Design review of a minibinder against a RanBP2-type domain-containing protein

The target is a RanBP2-type domain-containing protein from Gammaproteobacteria.

Target sequence: MRLVYQHENRGLVYSVRNILAMNDIDCHVKNDHSNTMGAELGLGNIQLELWVLDDSEYTRAREIIDEHLQEPENAEDWTCSNCGEINAAQFGLCWNCQTEVNE

Starting binder sequence: RKKRSEEEIKEMAKKALKKLKDFVKDAKDKAKKAGDKGKDEKKKVLKIINTMLLQLNKMIHKVGPDVDDELQDLVQEVNDIL

The predicted pose of the binder on its target:
Amino acid sequence: MRLVYQHENRGLVYSVRNILAMNDIDCHVKNDHSNTMGAELGLGNIQLELWVLDDSEYTRAREIIDEHLQEPENAEDWTCSNCGEINAAQFGLCWNCQTEVNE
Amino acid sequence: RKKRSEEEIKEMAKKALKKLKDFVKDAKDKAKKAGDKGKDEKKKVLKIINTMLLQLNKMIHKVGPDVDDELQDLVQEVNDIL
Repeated sequence: MRLVYQHENRGLVYSVRNILAMNDIDCHVKNDHSNTMGAELGLGNIQLELWVLDDSEYTRAREIIDEHLQEPENAEDWTCSNCGEINAAQFGLCWNCQTEVNE
Repeated sequence: RKKRSEEEIKEMAKKALKKLKDFVKDAKDKAKKAGDKGKDEKKKVLKIINTMLLQLNKMIHKVGPDVDDELQDLVQEVNDIL
């Protein structure tokens, strides 16, 4: 197993895990203290860890993660061709109708 | 050329979260009615949902515990479908 992502935010780590799963990359979350254990121990900044099971998938997993977490180079708003809503540059999908930018 | 503050982006992300919750609910209802015939469509819809969830988690990070709870619940709901 190889570590591909870590963050203190459970939503981010599990979202990355779900994306890797949709790309057929087997992965596992470690250090998830979402039960009472982490809170009872008073541990701040606990890092959840996302590991790929197959070491050969490491590079592909990192490329997928980096692609999805990349900050936009252009800070301009864009208009959805499907519903006409204005989206901030950070949206790769329309916030209102989930149509991809440039569709 | 528009520049949006972090606060404006977070407010847009909160609106997007509400829309995504409706989208997920509708997708689940349709998948339940479609059964096995809708497996390819279910996979496409789940990819959209997970992509949007990642973007929202990134944008809304540090907004507050109530919004973080809503995002975590939705991520878990999608994870249970997987």

Every structure and binding effect described here is a computational prediction, not a measurement.

The first variant carries K19R and L82Q, and is predicted to bind about as well as the starting sequence. Binder R19 still lies against target W95 and N96, with its hydrogen bond moved to the N96 backbone. Binder Q82 touches target N18 and M22 as leucine did. Neither edit is kept.

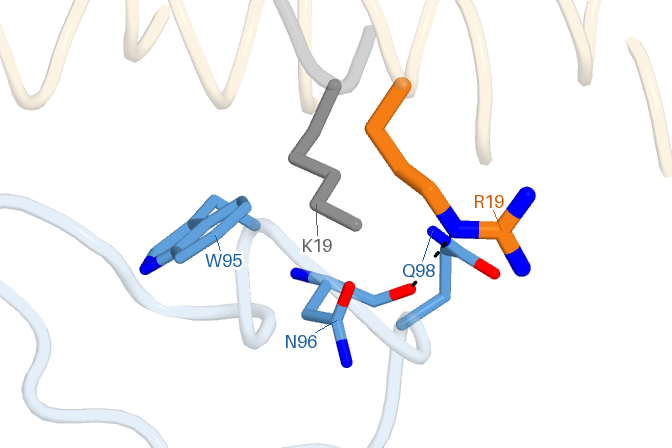
K19R, with the old side chain in gray, the new one in orange and target W95, N96 and Q98 in blue. Each close-up shows one of several predicted models, with close polar atoms joined by dashes; the description keeps to bonds found in a majority of the models.

The binder bearing I48R and N57I is expected to stick better than the start, and becomes the parent sequence, the best design so far and the base for further edits. Isoleucine 48 only touched target Q98, whereas arginine also hydrogen-bonds to its backbone, reaches L93 and forms a salt bridge with E100. Binder I57 gives up a hydrogen bond to target S15 but stays against G11 and L12. Either edit could account for the gain.

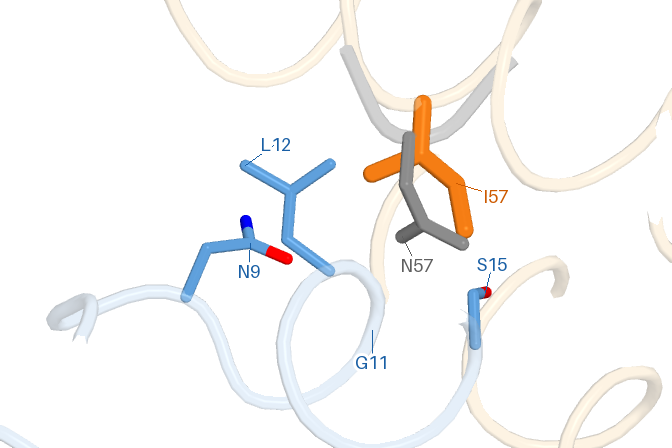
N57I beside target G11, L12 and S15.

The modeled complex suggests that K43R with K44R tightens binding, and both are carried forward. Binder R43 keeps the salt bridge to target D24 and adds a hydrogen bond to the M22 backbone, as arginine's broad, donor-rich head allows. Binder position 44 has no lasting contact either way, though an indirect contribution remains possible.

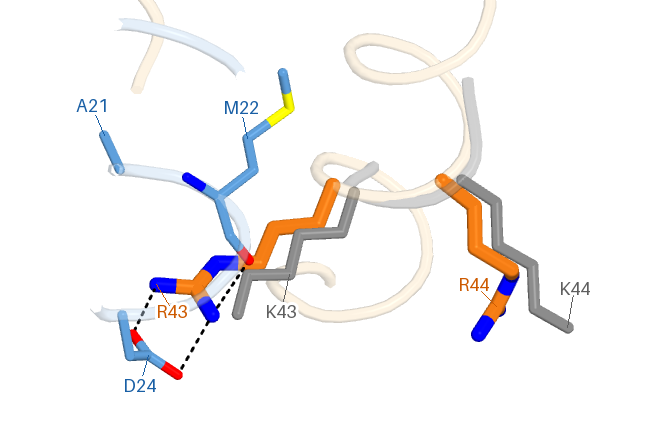
K43R and K44R, shown with target A21, M22 and D24.

For K19R, M52I and N79A together, predicted binding moves upward, and all three join the parent sequence. Binder R19 now hydrogen-bonds to both the backbone and side chain of target N96. Binder I52 keeps methionine's contacts with target L93, W95 and Q98, while A79 surrenders a hydrogen bond to target R17. The bonds from R19 may help, but the earlier variant with K19R brought no gain.

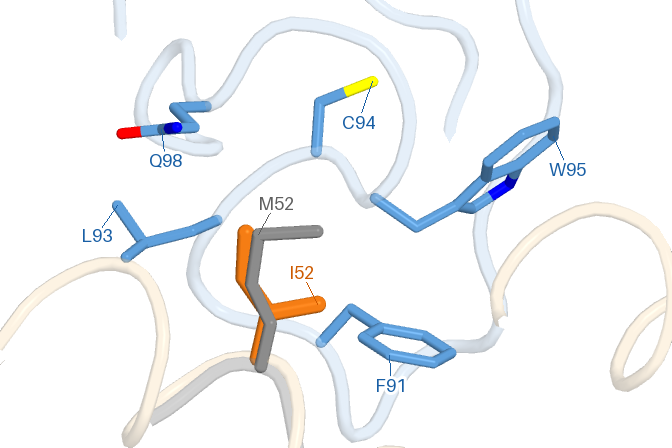
M52I among target F91, L93, W95 and Q98.

Given K15L, R19Y and L54Y, predicted binding drops, and the parent sequence stands. Binder positions 15 and 19 both leave target W95, and Y19 trades the bonds to target N96 for contact with Q98. Binder Y54 gains a hydrogen bond to target Y5 and reaches L12 and V16, but leaves H68. The new contacts apparently do not repay the losses.

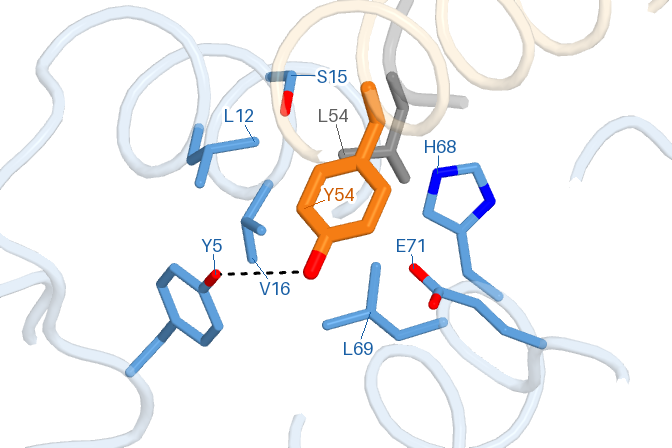
L54Y with target Y5, L12, S15, V16, H68 and L69.

Versus the parent sequence, the K47A, L56V and V78A variant is predicted to be a far weaker binder, and is dropped. Binder K47 had rested on target M22 and L56 on target F91, while V78 only grazed the surface. Shortening all three may remove support, but the complex cannot be modeled reliably enough to tell.

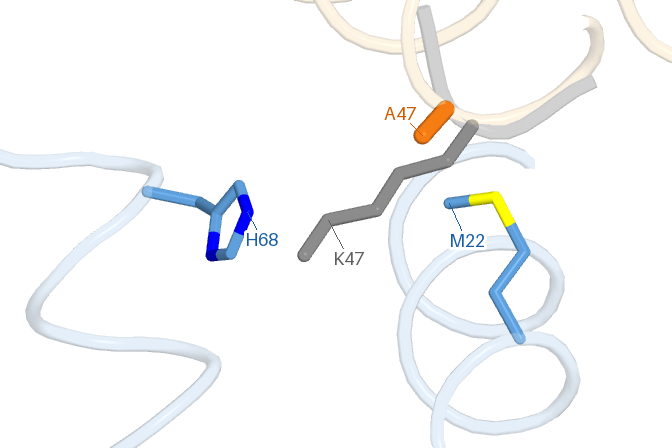
K47A, shown with target M22 and H68.

The binder bearing Q55S and V67M is expected to hold the target better, and both edits are kept. Glutamine 55 hydrogen-bonded to the target backbone at G92. The shorter serine bonds to the backbone at Q90 and sits against Q90 and F91. Binder I52 also gains contact with target F91, suggesting a closer fit. Binder position 67 makes no steady contact, and its share is unknown.

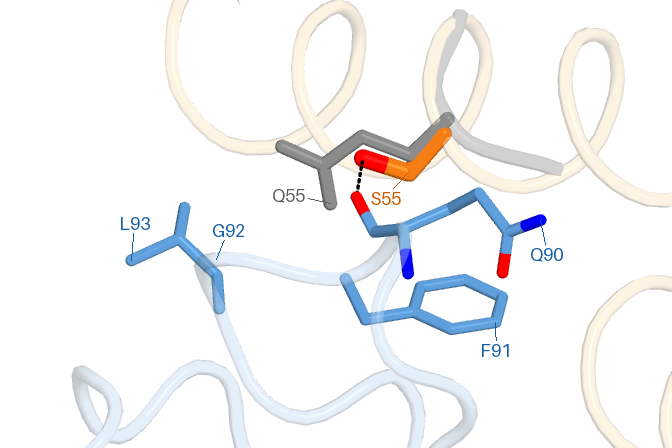
Q55S beside target Q90, F91 and G92.

Modeling suggests that K15F with H61L loosens binding greatly, so neither is retained. Binder F15 still meets target W95, but L61 only brushes the area where histidine rested on target L12. Binder M12 also loses target I86, N87 and A88, which hints at a disturbance beyond the edited sites.

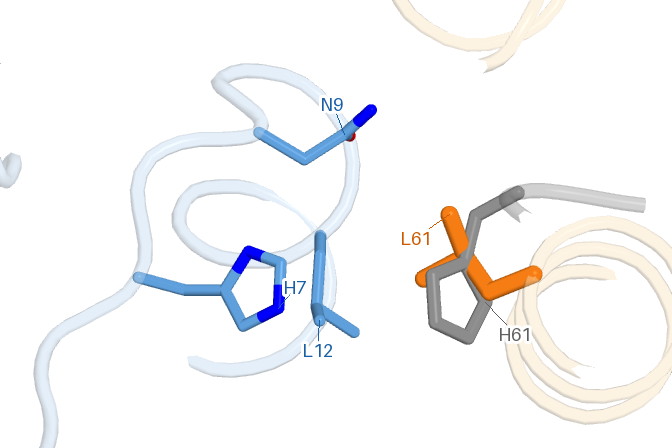
H61L near target H7, N9 and L12.

For R4P and I57L, predicted binding moves in neither direction, and the parent sequence stays. Proline in the binder's opening loop removes the salt bridge to target D77, while binder L57 covers target G11 and L12 as isoleucine did. The bridge may be dispensable, or offset by new loop contacts with target A75 and E76.

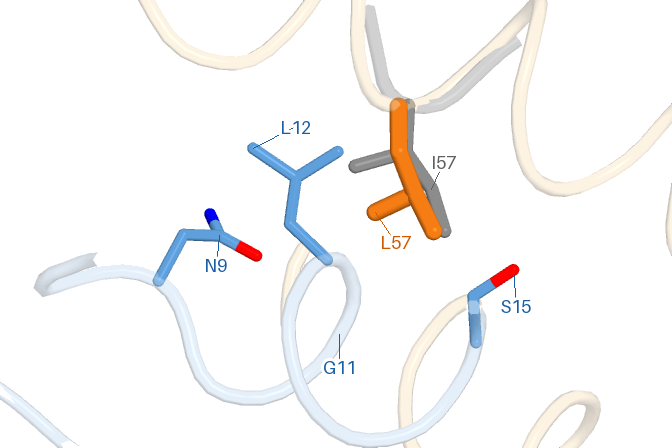
I57L beside target G11, L12 and S15.

With L46I and Q72I, computed binding falls, and the pair is set aside. Binder I46 meets target M22 more fully than leucine did, but I72, on the third helix, loses target Y14 and keeps only R10. Contacts from binder H61 to target L12 and from binder V75 to target S15 also lapse, so this side may be seated less well.

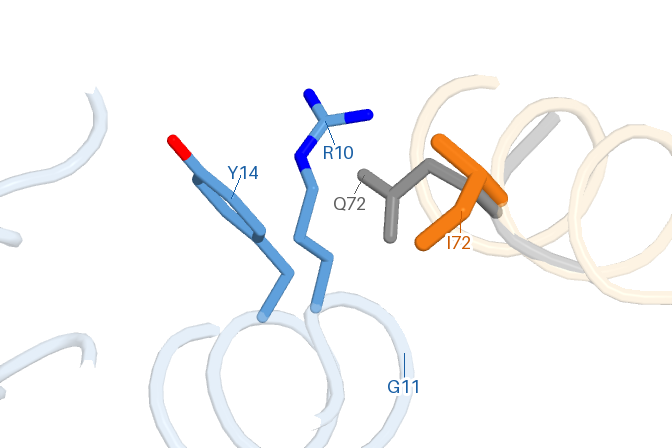
Q72I with target R10, G11 and Y14.

The R19H and L54Y variant is predicted to be weaker than the parent sequence and is not adopted. Binder H19 keeps target W95 and a hydrogen bond to N96, but loses the backbone bond. Binder Y54 again reaches target Y5 and leaves H68. Both variants with L54Y also replace R19, so the blame cannot be divided.

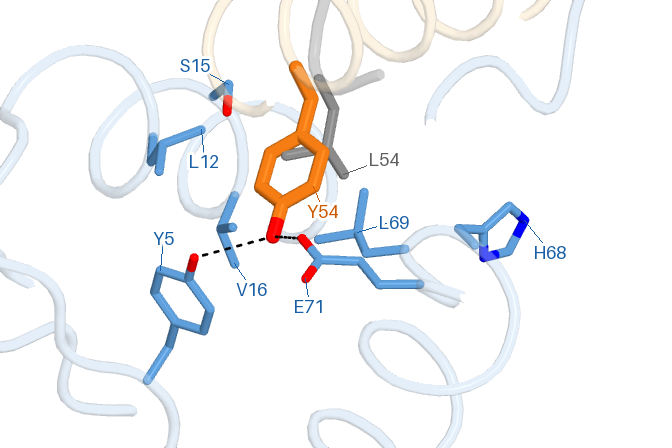
L54Y among target Y5, S15, H68 and L69.

The binder bearing R19L and A79S is expected to stick far worse, and is discarded. Leucine still touches target W95 and N96, but its side chain cannot hydrogen-bond. Binder S79 restores a bond to target R17, while binder M12 shifts from target I86, N87 and A88 to W95. The result fits a role for arginine's bonds at position 19 without isolating it.

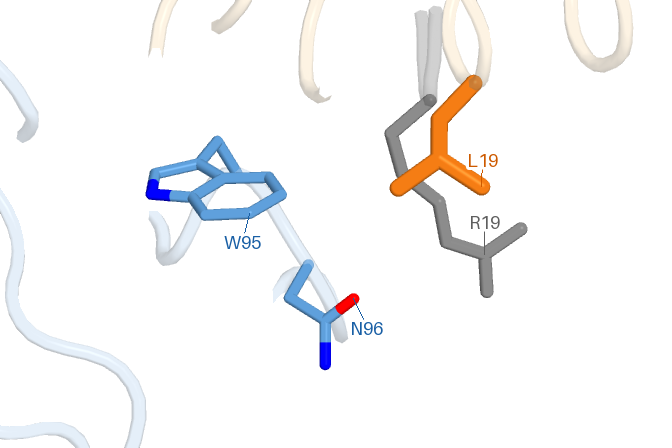
R19L beside target W95 and N96.

The modeled complex suggests that A16I with L82Q leaves binding about unchanged, and the parent sequence remains. Binder I16 reaches target F91 as well as W95, although binder K15 loses its hold on that tryptophan. Binder Q82 keeps leucine's contact with target M22.

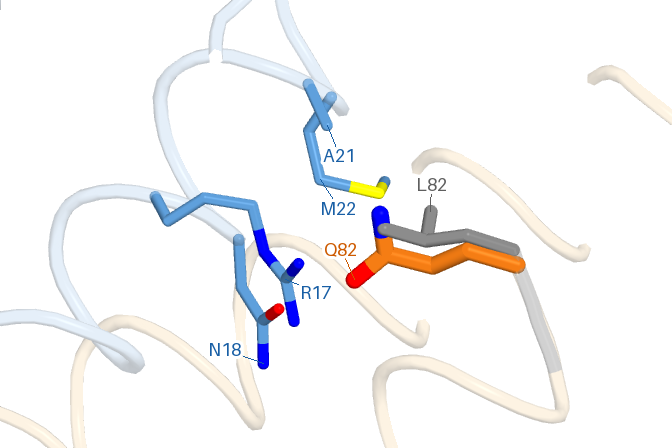
L82Q near target N18, A21 and M22.

For R43V and L56R, predicted binding heads sharply downward, and both are rejected. Binder V43 loses the salt bridge to target D24 and the bond to the M22 backbone. Binder R56 adds contact with target W95 and a bond to the L93 backbone, but brings a charge into a largely nonpolar patch. Either change could be costly.

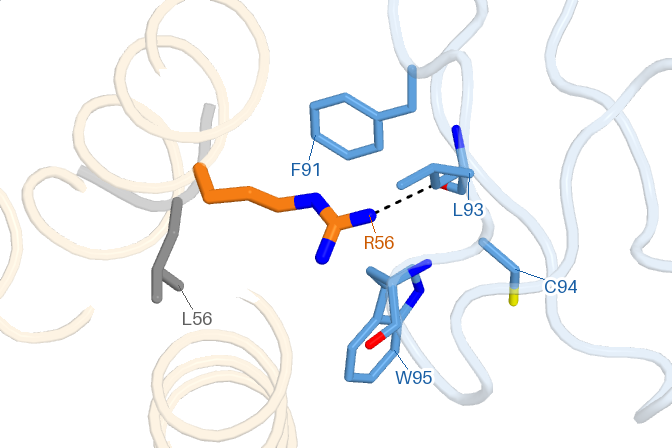
L56R among target F91, L93 and W95.

Given R48N and S55G, computed binding declines, so the parent sequence holds. Binder N48 keeps target L93 but appears too short to bond with Q98. Binder G55, lacking serine's hydroxyl, loses the bond to the target Q90 backbone and scarcely meets F91.

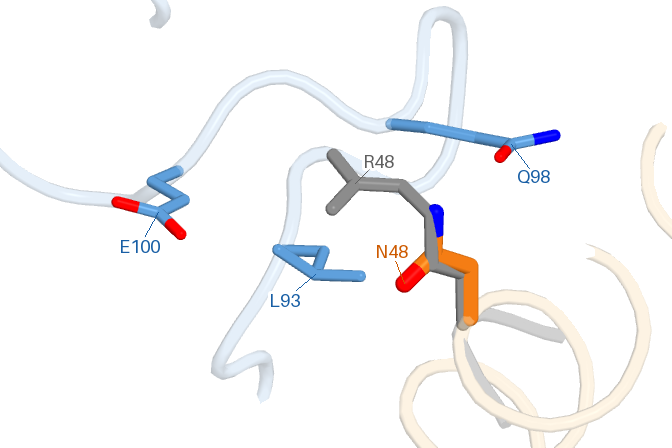
R48N with target L93, Q98 and E100.

The R1H, S55M and A79M variant is predicted to be much the weaker binder and goes no further. No trustworthy bound arrangement emerges, so contacts cannot explain the result. In the parent sequence, positions 1 and 79 have little or no contact, whereas S55 fits against target Q90 and F91, where methionine could not supply the same side-chain hydrogen bond.

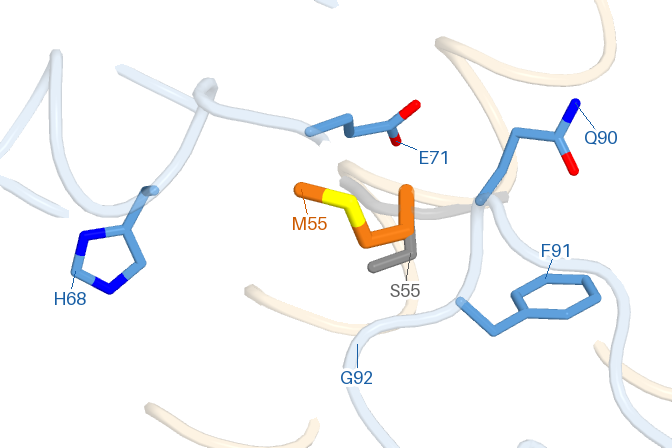
S55M, shown with target Q90, F91 and G92.

The binder bearing L54H and V75N is expected to stick about as well as the parent sequence, which is retained. Binder H54 hydrogen-bonds to target S15, and binder N75 to the target G11 backbone, but binder N50 loses its bond to target N18. The new bonds may only repay that loss and the cost of burying polar groups.

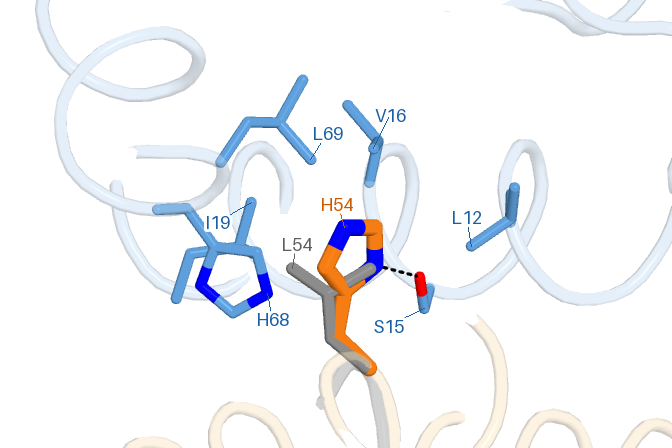
L54H among target L12, S15 and L69.

Modeling suggests that R1S with A16I tightens binding, and both are kept. Binder I16 again spans target F91 and W95, where alanine met only W95, and binder R48 regains its salt bridge to target E100. Binder position 1 has no stable contact before or after. A16I gave no gain alongside L82Q, so the accompanying edit seems to matter, for reasons the contacts leave unclear.

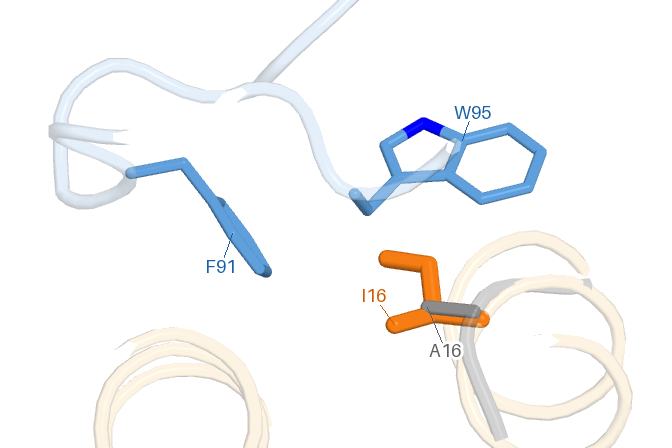
A16I beside target F91 and W95.

For I52W and Q72D, predicted binding turns steeply downward, and neither is kept. Binder W52 loses target F91 and L93 while gaining C94, and binder R19 and R48 lose some of their polar bonds, suggesting that the bulky ring displaces its neighbors. Binder D72 forms a salt bridge with target R10 but leaves Y14.

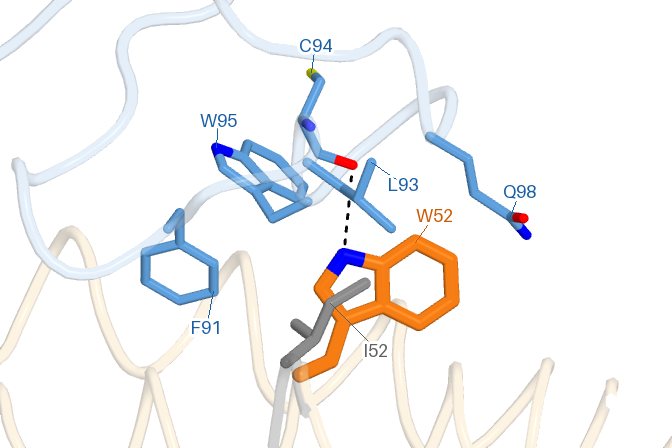
I52W among target F91, L93, C94, W95 and Q98.

The best design overall carries R1S, A16I, K19R, K43R, K44R, I48R, M52I, Q55S, N57I, V67M and N79A. It is predicted to bind far better than the start, with a confidently modeled interface.

Final binder sequence: SKKRSEEEIKEMAKKILKRLKDFVKDAKDKAKKAGDKGKDEKRRVLKRINTILLSLIKMIHKVGPDMDDELQDLVQEVADIL

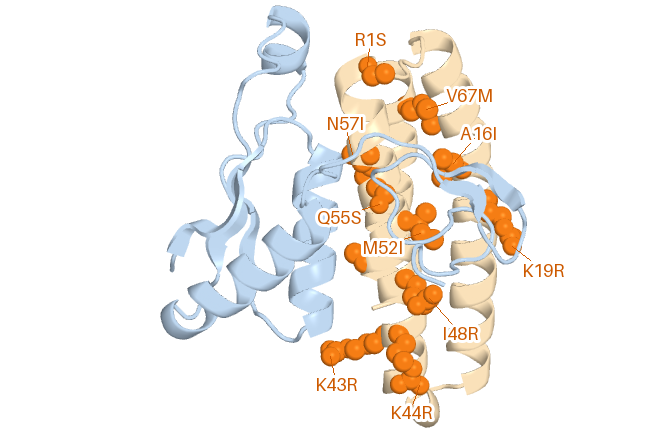
The final complex, with the target in pale blue, the binder in pale orange and side chains that differ from the start as orange spheres.

The predictions favor medium-sized nonpolar side chains at binder positions 16, 52 and 56, against the target patch of F91, L93 and W95, with a small hydrogen-bonding serine at 55 and with M12 resting on target N87 and A88. They favor arginine at binder positions 19, 43 and 48, reaching target N96, D24 and the Q98 and E100 pair respectively. Along the target helix from R10 to M22, they favor an aliphatic residue at binder position 57, histidine at 61 and glutamine at 72, and tolerate polar replacements at 54 and 75 together.

Because the edits come in groups, the cautions are inferences. The predictions argue against tryptophan at binder position 52, valine or arginine at 56, glycine or methionine at 55, replacing the interface arginines, and changes at 72 that give up target Y14.